Reshaping a nanobody against a GAF domain-containing protein

The target is a GAF domain-containing protein from Agromyces, or possibly one domain of it: MTLPAGVAEAVERHPELPPFRLLLPAGWTRHLPTDDEERELLARMRERIRPLGRPDLEFQLTAGTKAAFRELRAKDGIAMYLPTEVGESTAVPMSMSACRITGPDGRPLDGQVAELFRRHGAEFLGDDRTIVRWRRTFATLPGLERVGTEQVNHLVPVPGTGRRVGVLLSTAILRDPGDPVEGIDLDALVAFADAIASTFAWAPSRGAAGD

The starting binder is a nanobody of 126 residues: DVQLVESGGGLVQAGGSLRLSCAASGFTFSSYIMYWGRQAPGKGREWVSGISQEGDETAYASSVKGRFTISRDNAKNTLYLQMNNLKPEDTALYYCVKPAPRIPFYPGDPIENGYWGQGTQVTVSS

The two are predicted to dock like this:
């Protein structure tokens, strides 16, 4: 998978993980799960939305953003990646988060991964057998499965933990019959999520020197 | 499995008041923002008001601002709409709405794709 030109590197640090990086598409921004990041993002959203004269949209996006940060903090989240600075022609109904996950009771994640392969259509992403990928479909309305959220998950085991710890990249993609962006294909958006996830790399430790 | 059951509608004279309730079940009510929507005869669905998860932020359509008050009781899984100074143009079927999930910075219609209850009729006579 090929990312568009103008990608930016995001380097993530967490006290219980080796540092890692992703390449983000042009116009995607990285947000830490802090109150300051939430407040700053909300301020930017309000400035963009206020001229539209749509209080319903402003309220939904504001409250939804607050909920997203709350969820990220609750899940041992590392960062959230959003297409906040994209042009109208490159707007996509996607967001991605990175969270640290652990096996139950400190056990390896092997049981959960085996279940993902057996029952949830998990597969390895690409030829490198280090990224496990699966999808989940969430309906918003009973009996109308086209409306809702598609979740694309990418799990990367943390080296040296005996597969007890992983980084989970979760990408939410909206499925919406009233989608204002014509021509958006769900499978293309899933491939886009895969392309971003495929750039995942553990960054070398920098020790006390810092960079 | 999501259920939204509205009540409290009825016939009222212009200038009067009604309080609508919505009993929610089948999801963790306190984790979601909630809306009231309405549909007048022969018209499309209209967003009326929204309230945040904890009830500390609210918003209203311009046509009802200052007259309607949204509130929630998370311990009772109940959403409310206090409607004061009712006008004939407020006549509609009123719905409790669980909005569709949204992604920041992506435009969409949160009302069209939300989960709507069965509605409660409000009729305002002159």
């Amino acid at each position: 998978m090929t990312l568009p030109a103008g990608v930016a590197e995001a380097v993530e640090r967490h006290p219980e993980l080796p540092p890692f990086r992703l390449l983000l598409p042009a116009g995607w921004t990285r947000h830490l799960p802090t109150d300051d990041e939430e407040r700053e993002l909300l301020a930017r959203m309000r400035e963009r939305i206020r001229p539209l004269g749509r209080p319903d949209l402003e309220f939904q996006l504001t409250a939804g953003t607050k909920a997203a940060f709350r969820e990220l903090r609750a899940k041992d989240g590392i960062a959230m990646y959003l297409p906040t600075e994209v042009g109208e022609s490159t707007a996509v109904p996607m967001s991605m988060s990175a969270c640290r996950i652990t096996g139950p009771d400190g056990r390896p994640l092997d049981g959960q991964v085996a279940e993902l392969f057996r029952r949830h259509g998990a597969e390895f992403l690409g030829d490198d057998r280090t990224i496990v990928r699966w999808r989940r479909t969430f309906a918003t309305l009973p009996g109308l499965e086209r409306v809702g959220t598609e979740q694309v998950n990418h799990l990367v085991p943390v080296p040296g933990t005996g597969r007890r710890v992983g980084v989970l990249l979760s990408t939410a993609i909206l499925r919406d019959p009233g989608d204002p962006v014509e021509g958006i294909d769900l499978d293309a958006l899933v491939a886009f999520a895969d392309a971003i996830a495929s750039t995942f790399a553990w960054a070398p430790s920098r020790g006390a020197a810092g960079d | 499995d999501v259920q939204l059951v509205e009540s409290g509608g009825g016939l009222v004279q212009a200038g009067g008041s009604l309080r609508l309730s919505c009993a929610a079940s089948g999801f963790t009510f306190s984790s979601y923002i909630m809306y009231w929507g309405r549909q007048a005869p022969g018209k499309g669905r209209e967003w009326v008001s929204g309230i945040s998860q904890e009830g500390d932020e609210t918003a209203y359509a311009s046509s009802v601002k200052g007259r309607f008050t949204i509130s929630r009781d998370n311990a009772k899984n109940t959403l409310y709409l206090q409607m004061n100074n009712l006008k004939p143009e407020d006549t509609a079927l009123y719905y409790c709405v669980k909005p569709a999930p949204r992604i920041p910075f992506y435009p969409g219609d949160p009302i069209e794709n939300g989960y709507w209850g069965q509605g409660t009729q409000v009729t305002v006579s002159s």

The site includes a helical stretch of the target, running from P55 past F59 and Q60 to K66, a largely nonpolar patch made of V92, P93, M94, A172 and L174, and a loop bearing T140 and L141. The binder initially gathers I33, Y35 and A59 around target F59, while its third binding loop, CDR3, reaches across the nonpolar patch. Residues are numbered sequentially along each chain, without an antibody numbering scheme.

All structures, and all gains or losses in binding, are computed rather than measured. Each step makes one or more substitutions in the working design, the best binder so far, and is compared with it.

The first step, Y106D in CDR3, is predicted to reduce binding. The tyrosine rests against target V92 and P93, whereas the aspartate variant cannot be placed on the target with confidence. A short, charged side chain is probably a poor replacement for a ring on this nonpolar surface, and Y106 stays.

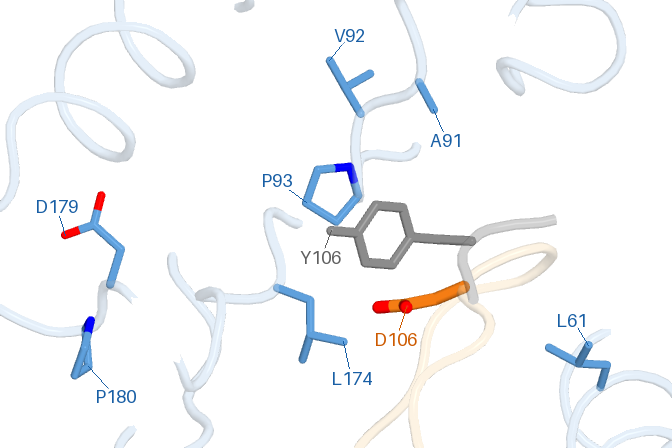
Y106D is shown near target V92, P93 and L174, with the old side chain gray, the new one orange and target residues blue. Dashes in these pictures mark polar contacts in a single prediction; some don't hold up in repeat predictions, and the text doesn't count them.

With G50W in CDR2, the binder likely ranks below the working design in predicted binding. G50 only grazes target F59, and the variant has no reliable pose. Tryptophan may crowd the binder residues already gathered around that ring, although there are no new contacts to confirm this.

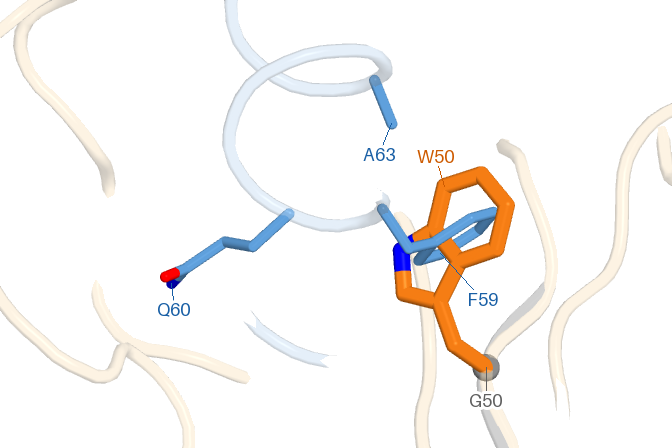
G50W is shown with target F59, Q60 and A63, the variant laid onto the earlier design's pose.

Carrying I51A, the modelled complex appears about as stable as the working design. Isoleucine and alanine alike make only marginal contact with target F59, so this CDR2 side chain seems to contribute little to the interface. With nothing gained, the substitution is not kept.

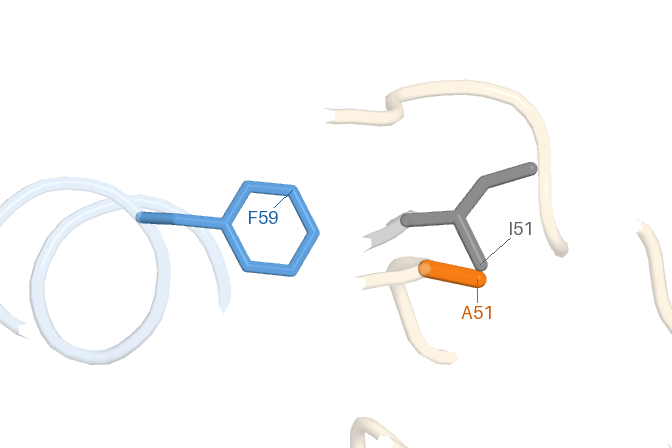
I51A is shown beside target F59.

Where I51L and P104S are made together, predicted affinity slips. Binder I51 is peripheral, but P104 in CDR3 lies against target L82, and no dependable pose emerges for the variant. Serine gives up both proline's nonpolar ring and its restraint on the backbone. That is a plausible cause, though the pair does not isolate it.

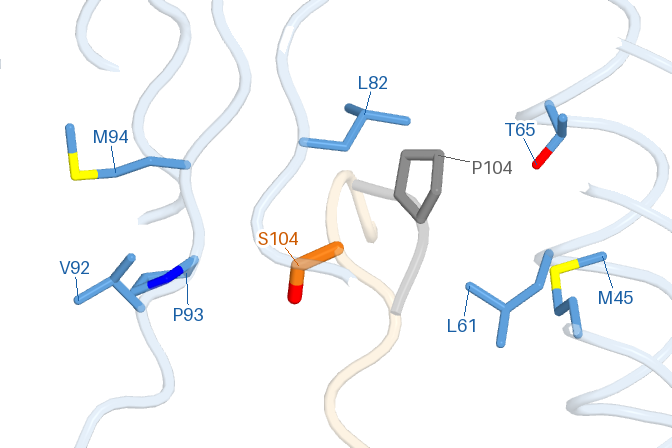
P104S is shown among target M45, L61, L82 and M94.

Were the binder to take on S52E, the expected result would be a loss of binding. This CDR2 serine sits at the fringe of target F59, and the glutamate variant's placement is uncertain. A longer, charged group may be awkward beside the aromatic ring, but the contacts do not settle the matter. The starting sequence remains the working design.

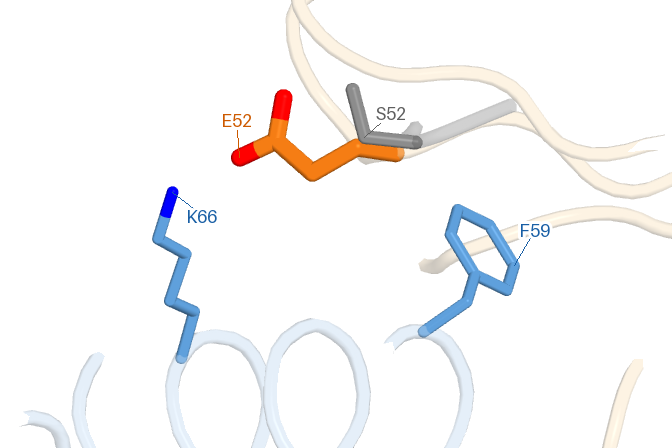
S52E is shown with target F59 and K66.

The variant with F105Q and G108L, both in CDR3, is predicted to bind more tightly than the working design. Binder F105 lay against target L41, R44, M45, R48 and T84; glutamine retains M45 and T84 and adds L82. At position 108, glycine merely brushed target L57, whereas leucine meets target L174 and forms a backbone hydrogen bond to target Q60.

The rest of the loop adjusts. Binder Y106 gains target L174, P107 gains target L61, and P110 moves its packing from target Q60 to D56. Binder A100 loses its backbone hydrogen bond to Q60, and R102 stops leaning on that residue. Better coverage of nonpolar surface may explain the gain, but neither substitution can take the credit alone. Both enter the working design.

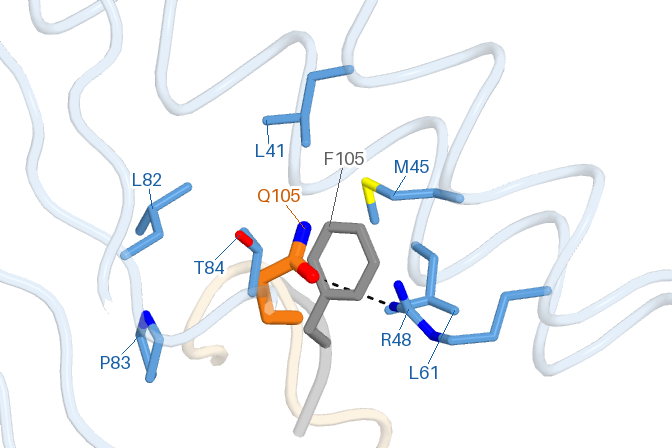
F105Q is shown with target L41, M45, R48, L82 and T84.

In this updated binder, Y106I with G114W reduces predicted binding. Y106 had been touching target V92, P93, L174 and P177. The variant adopts a different pose, in which I106 only skims target Q112 and W114, replacing a glycine at the edge of target L144, lies on target F138 and T140. These new contacts apparently fail to make up for the old arrangement, and the pair is dropped.

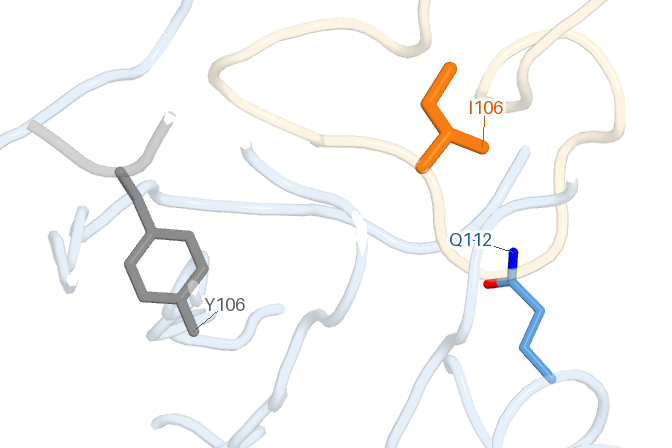
Y106I is shown near target Q112, with the old binder laid onto the new pose.

With Y106A and E112D, the binder is predicted to rank far below the working design. Alanine holds none of the tyrosine's contacts, and binder position 112 trades a faint touch on target L144 and R146 for one on F138. The pose shifts, with binder E57, I103 and P104 losing their packing against target K66, A172 and L82, respectively. Removing the ring is the likelier cause, given the Y106D result, but E112D may contribute.

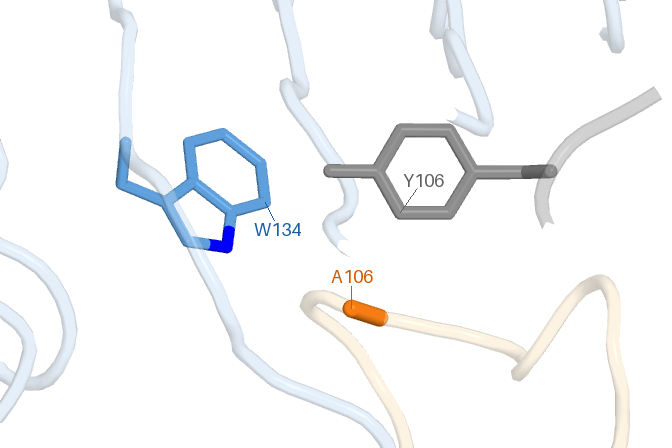
Y106A is shown with target W134, the old binder laid onto the new pose.

Carrying E112K in CDR3, the computed complex appears more stable than the working design. The glutamate was just within reach of target L144 and R146, and the lysine only grazes R146. Elsewhere, binder I33 gains contact with target A63. The local contacts do not explain the improvement, since lysine cannot form a salt bridge with arginine; an indirect effect on the loop or on overall charge is possible. E112K is carried forward.

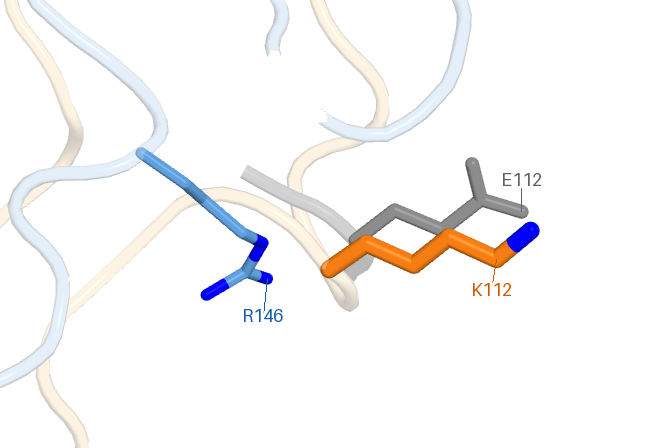
E112K is shown beside target R146.

Where I103K and N113F are made, modelled affinity falls sharply. Binder I103 fits against target P93, M94 and A172, while lysine keeps A172, adds L174 and loses the others. F113 turns a slight touch on target V147 into packing against V147 and P177, and binder P104 gains target T65, but I33 and Q105 let go of target A63 and T84. Placing a charge on the nonpolar patch probably costs more than the new contacts return, although the two substitutions are not tested separately.

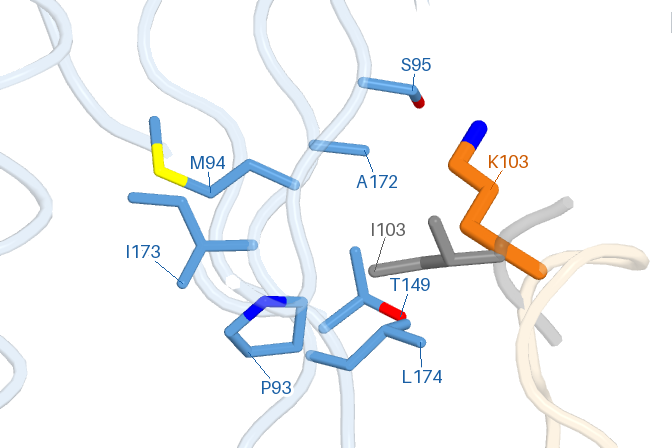
I103K is shown among target P93, M94, A172 and L174.

Were the binder to take on Y35W in CDR1, the predicted result would be a large loss of binding. The tyrosine sits against target F59, but tryptophan contacts Q60 instead, and binder V2 loses target L141. This single substitution suggests that being aromatic is not enough here: the ring's size and shape, or its hydroxyl, seem to matter too.

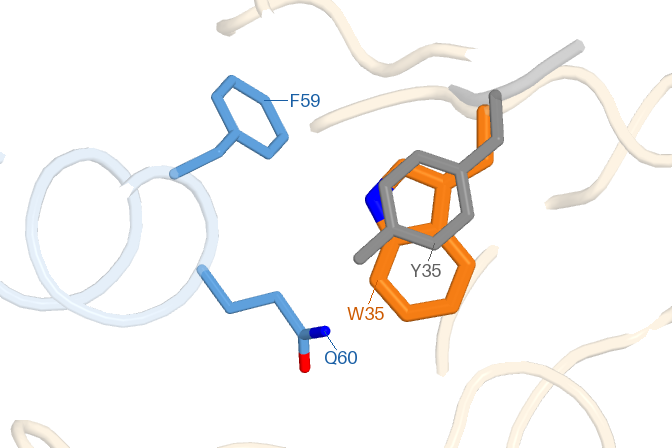
Y35W is shown with target F59 and Q60.

The L108Y variant is expected to bind less tightly than the working design. The backbone hydrogen bond to target Q60 survives, but the side chain leaves target L174 to lie along Q60. Binder Y115 gains target L144, while I33 and P107 lose target A63 and L57. Because the hydrogen bond persists, leucine's advantage plausibly lies in its compact, nonpolar fit against L174.

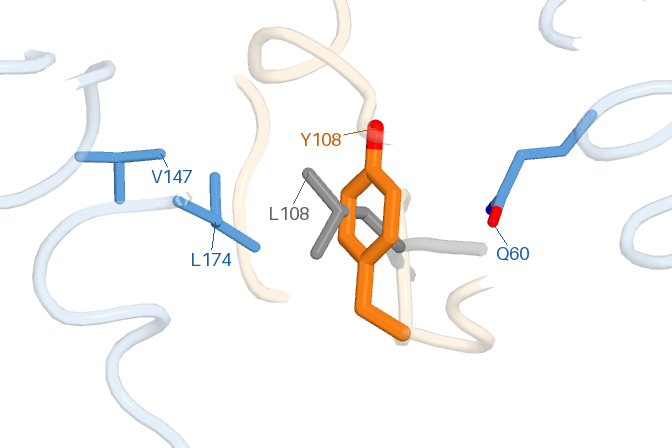
L108Y is shown with target Q60, V147 and L174.

In this binder, T58W with G114L greatly reduces computed binding. Position 58 in CDR2 stays on the margin of target F59, and L114 only brushes target L141 and L144, much as glycine brushed L144. Binder P107 loses target L57. Such small changes do not account for so large a drop, but both substitutions add bulk without finding a firm partner.

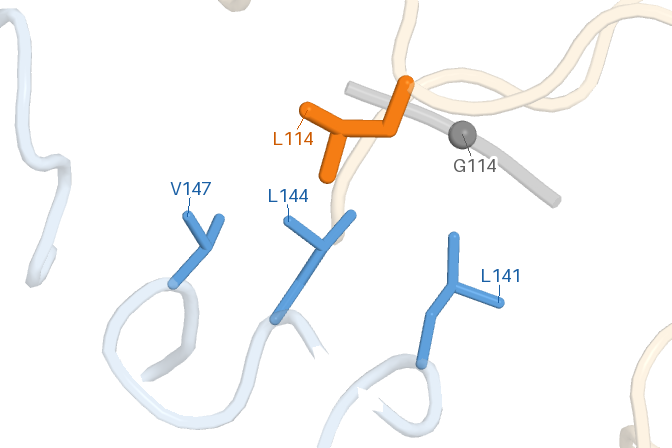
G114L is shown near target L141, L144 and V147.

With Y106G and L108G, predicted binding ranks far below that of the working design. Position 106 loses target V92 and P93, while position 108 loses target L174 and switches its backbone hydrogen bond from Q60 to D179. As the pose shifts, binder I33 picks up target Q60 and Y35 engages target D56, but I103 and P107 lose target A172 and L57. The two glycines remove nonpolar surface and probably loosen CDR3 as well.

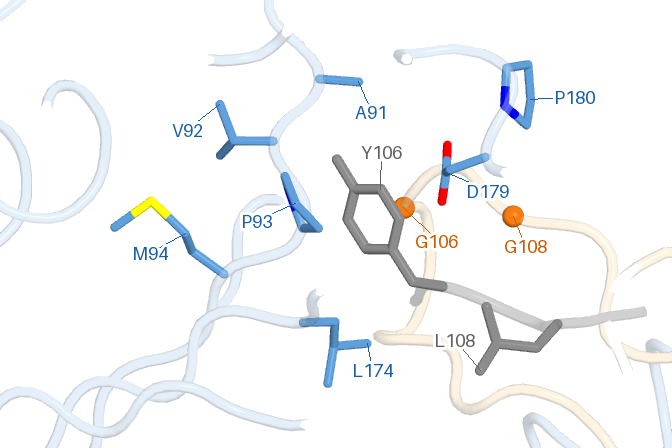
Y106G and L108G are shown with target V92, P93, L174 and D179.

Carrying Y106F and I111G, the modelled complex appears less stable than the working design. Phenylalanine keeps target P93 and exchanges V92 for L174 and P177. Binder W47, P101 and Y115 gain target F59, T149 and P142, respectively, and V2 loses target L141, so added contacts need not mean a better design. Position 111 has no lasting contact with the target in either form. The cost could come from the missing hydroxyl, from a more flexible loop, or from both.

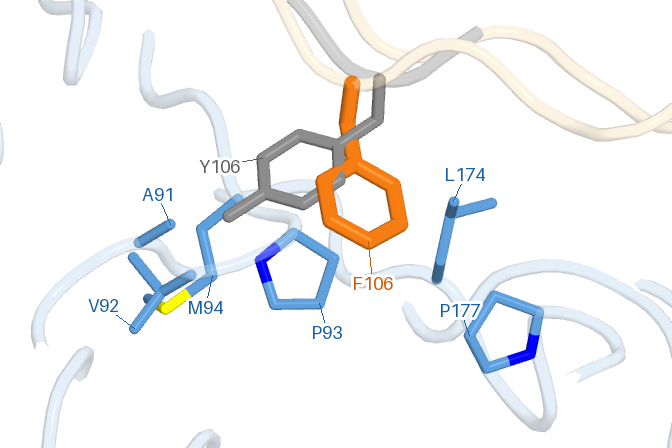
Y106F is shown among target V92, P93, L174 and P177.

Where G50R and K98G are made, predicted affinity drops steeply. R50 now presses on target F59, while binder Y35 loses that ring and I33 and E57 lose their packing on target A63 and K66. At the base of CDR3, K98 had hydrogen bonded to the backbone of target T140 and rested on L141; glycine does neither, although binder V2 and F27 gain contacts along that target loop. Crowding at position 50 would agree with the G50W result, but losing the lysine may matter as much.

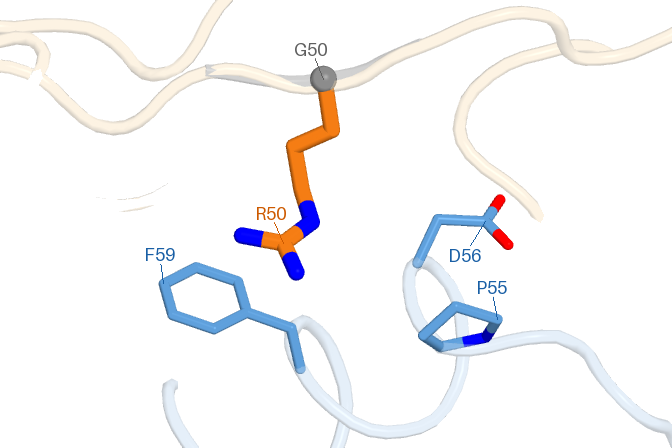
G50R is shown with target P55, D56 and F59, the old binder laid onto the new pose.

Were the binder to take on P110V, essentially no change in binding would be expected. This CDR3 proline lightly touches target D56 and Q60, valine lightly touches only Q60, and binder Y106 gains target V181. The position seems to tolerate another small nonpolar residue, and the working design keeps its proline.

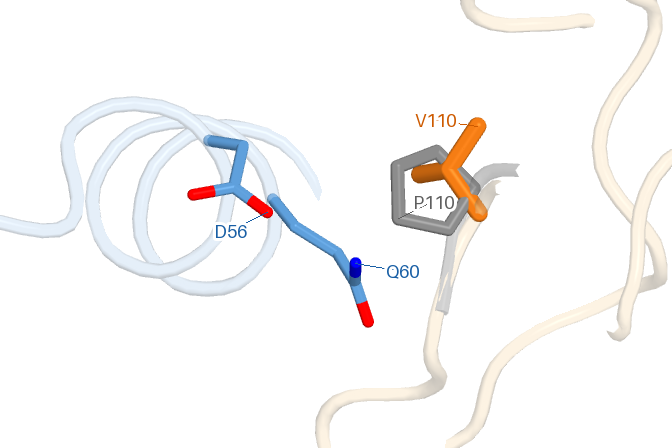
P110V is shown beside target D56 and Q60.

The best design overall carries F105Q, G108L and E112K. It is predicted to bind far better than the starting nanobody, with moderate confidence in the modelled interface.

Its sequence is: DVQLVESGGGLVQAGGSLRLSCAASGFTFSSYIMYWGRQAPGKGREWVSGISQEGDETAYASSVKGRFTISRDNAKNTLYLQMNNLKPEDTALYYCVKPAPRIPQYPLDPIKNGYWGQGTQVTVSS

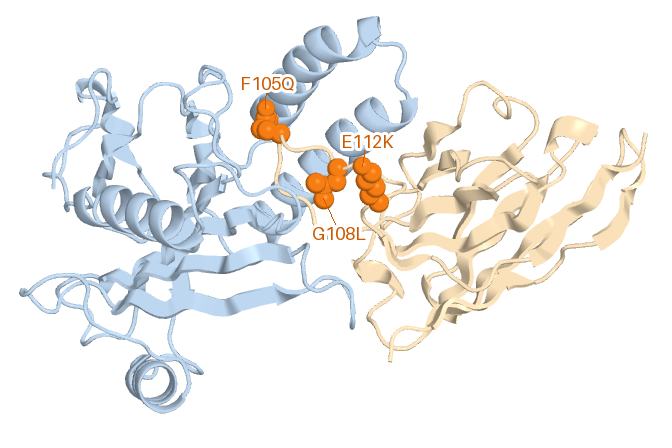
The whole final complex is shown with the target pale blue, the binder pale orange and the side chains of F105Q, G108L and E112K as orange spheres.

Against this target, the predictions favor a CDR3 that covers the nonpolar surface with well-fitted side chains. That means an aliphatic I103 on target P93, M94 and A172, a tyrosine at 106 on target V92 and P93, and a leucine at 108 that reaches target L174 while its backbone bonds to Q60. Binder P104 lies on target A68 and L82, and P107 on target L57, Q60 and L61. Glutamine at 105 is favored in combination with L108, and lysine is preferred to glutamate at 112 for reasons the contacts leave open.

Around the target's helical stretch, the favored design keeps binder I33, Y35 and A59 against F59, with glycine at 50 leaving them room. Binder W47 covers target P55 and D56, and E57 forms a salt bridge with target K66. Binder K98, P101, V2 and Y115 hold the target loop at T140 and L141.

The predictions argue against tryptophan at binder position 35, bulk at 50, glutamate at 52, aspartate at 106 and tyrosine at 108. On the weaker evidence of paired substitutions, they also discourage other replacements of Y106, a charge at 103, serine at 104, large residues at 114, and new glycines in CDR3.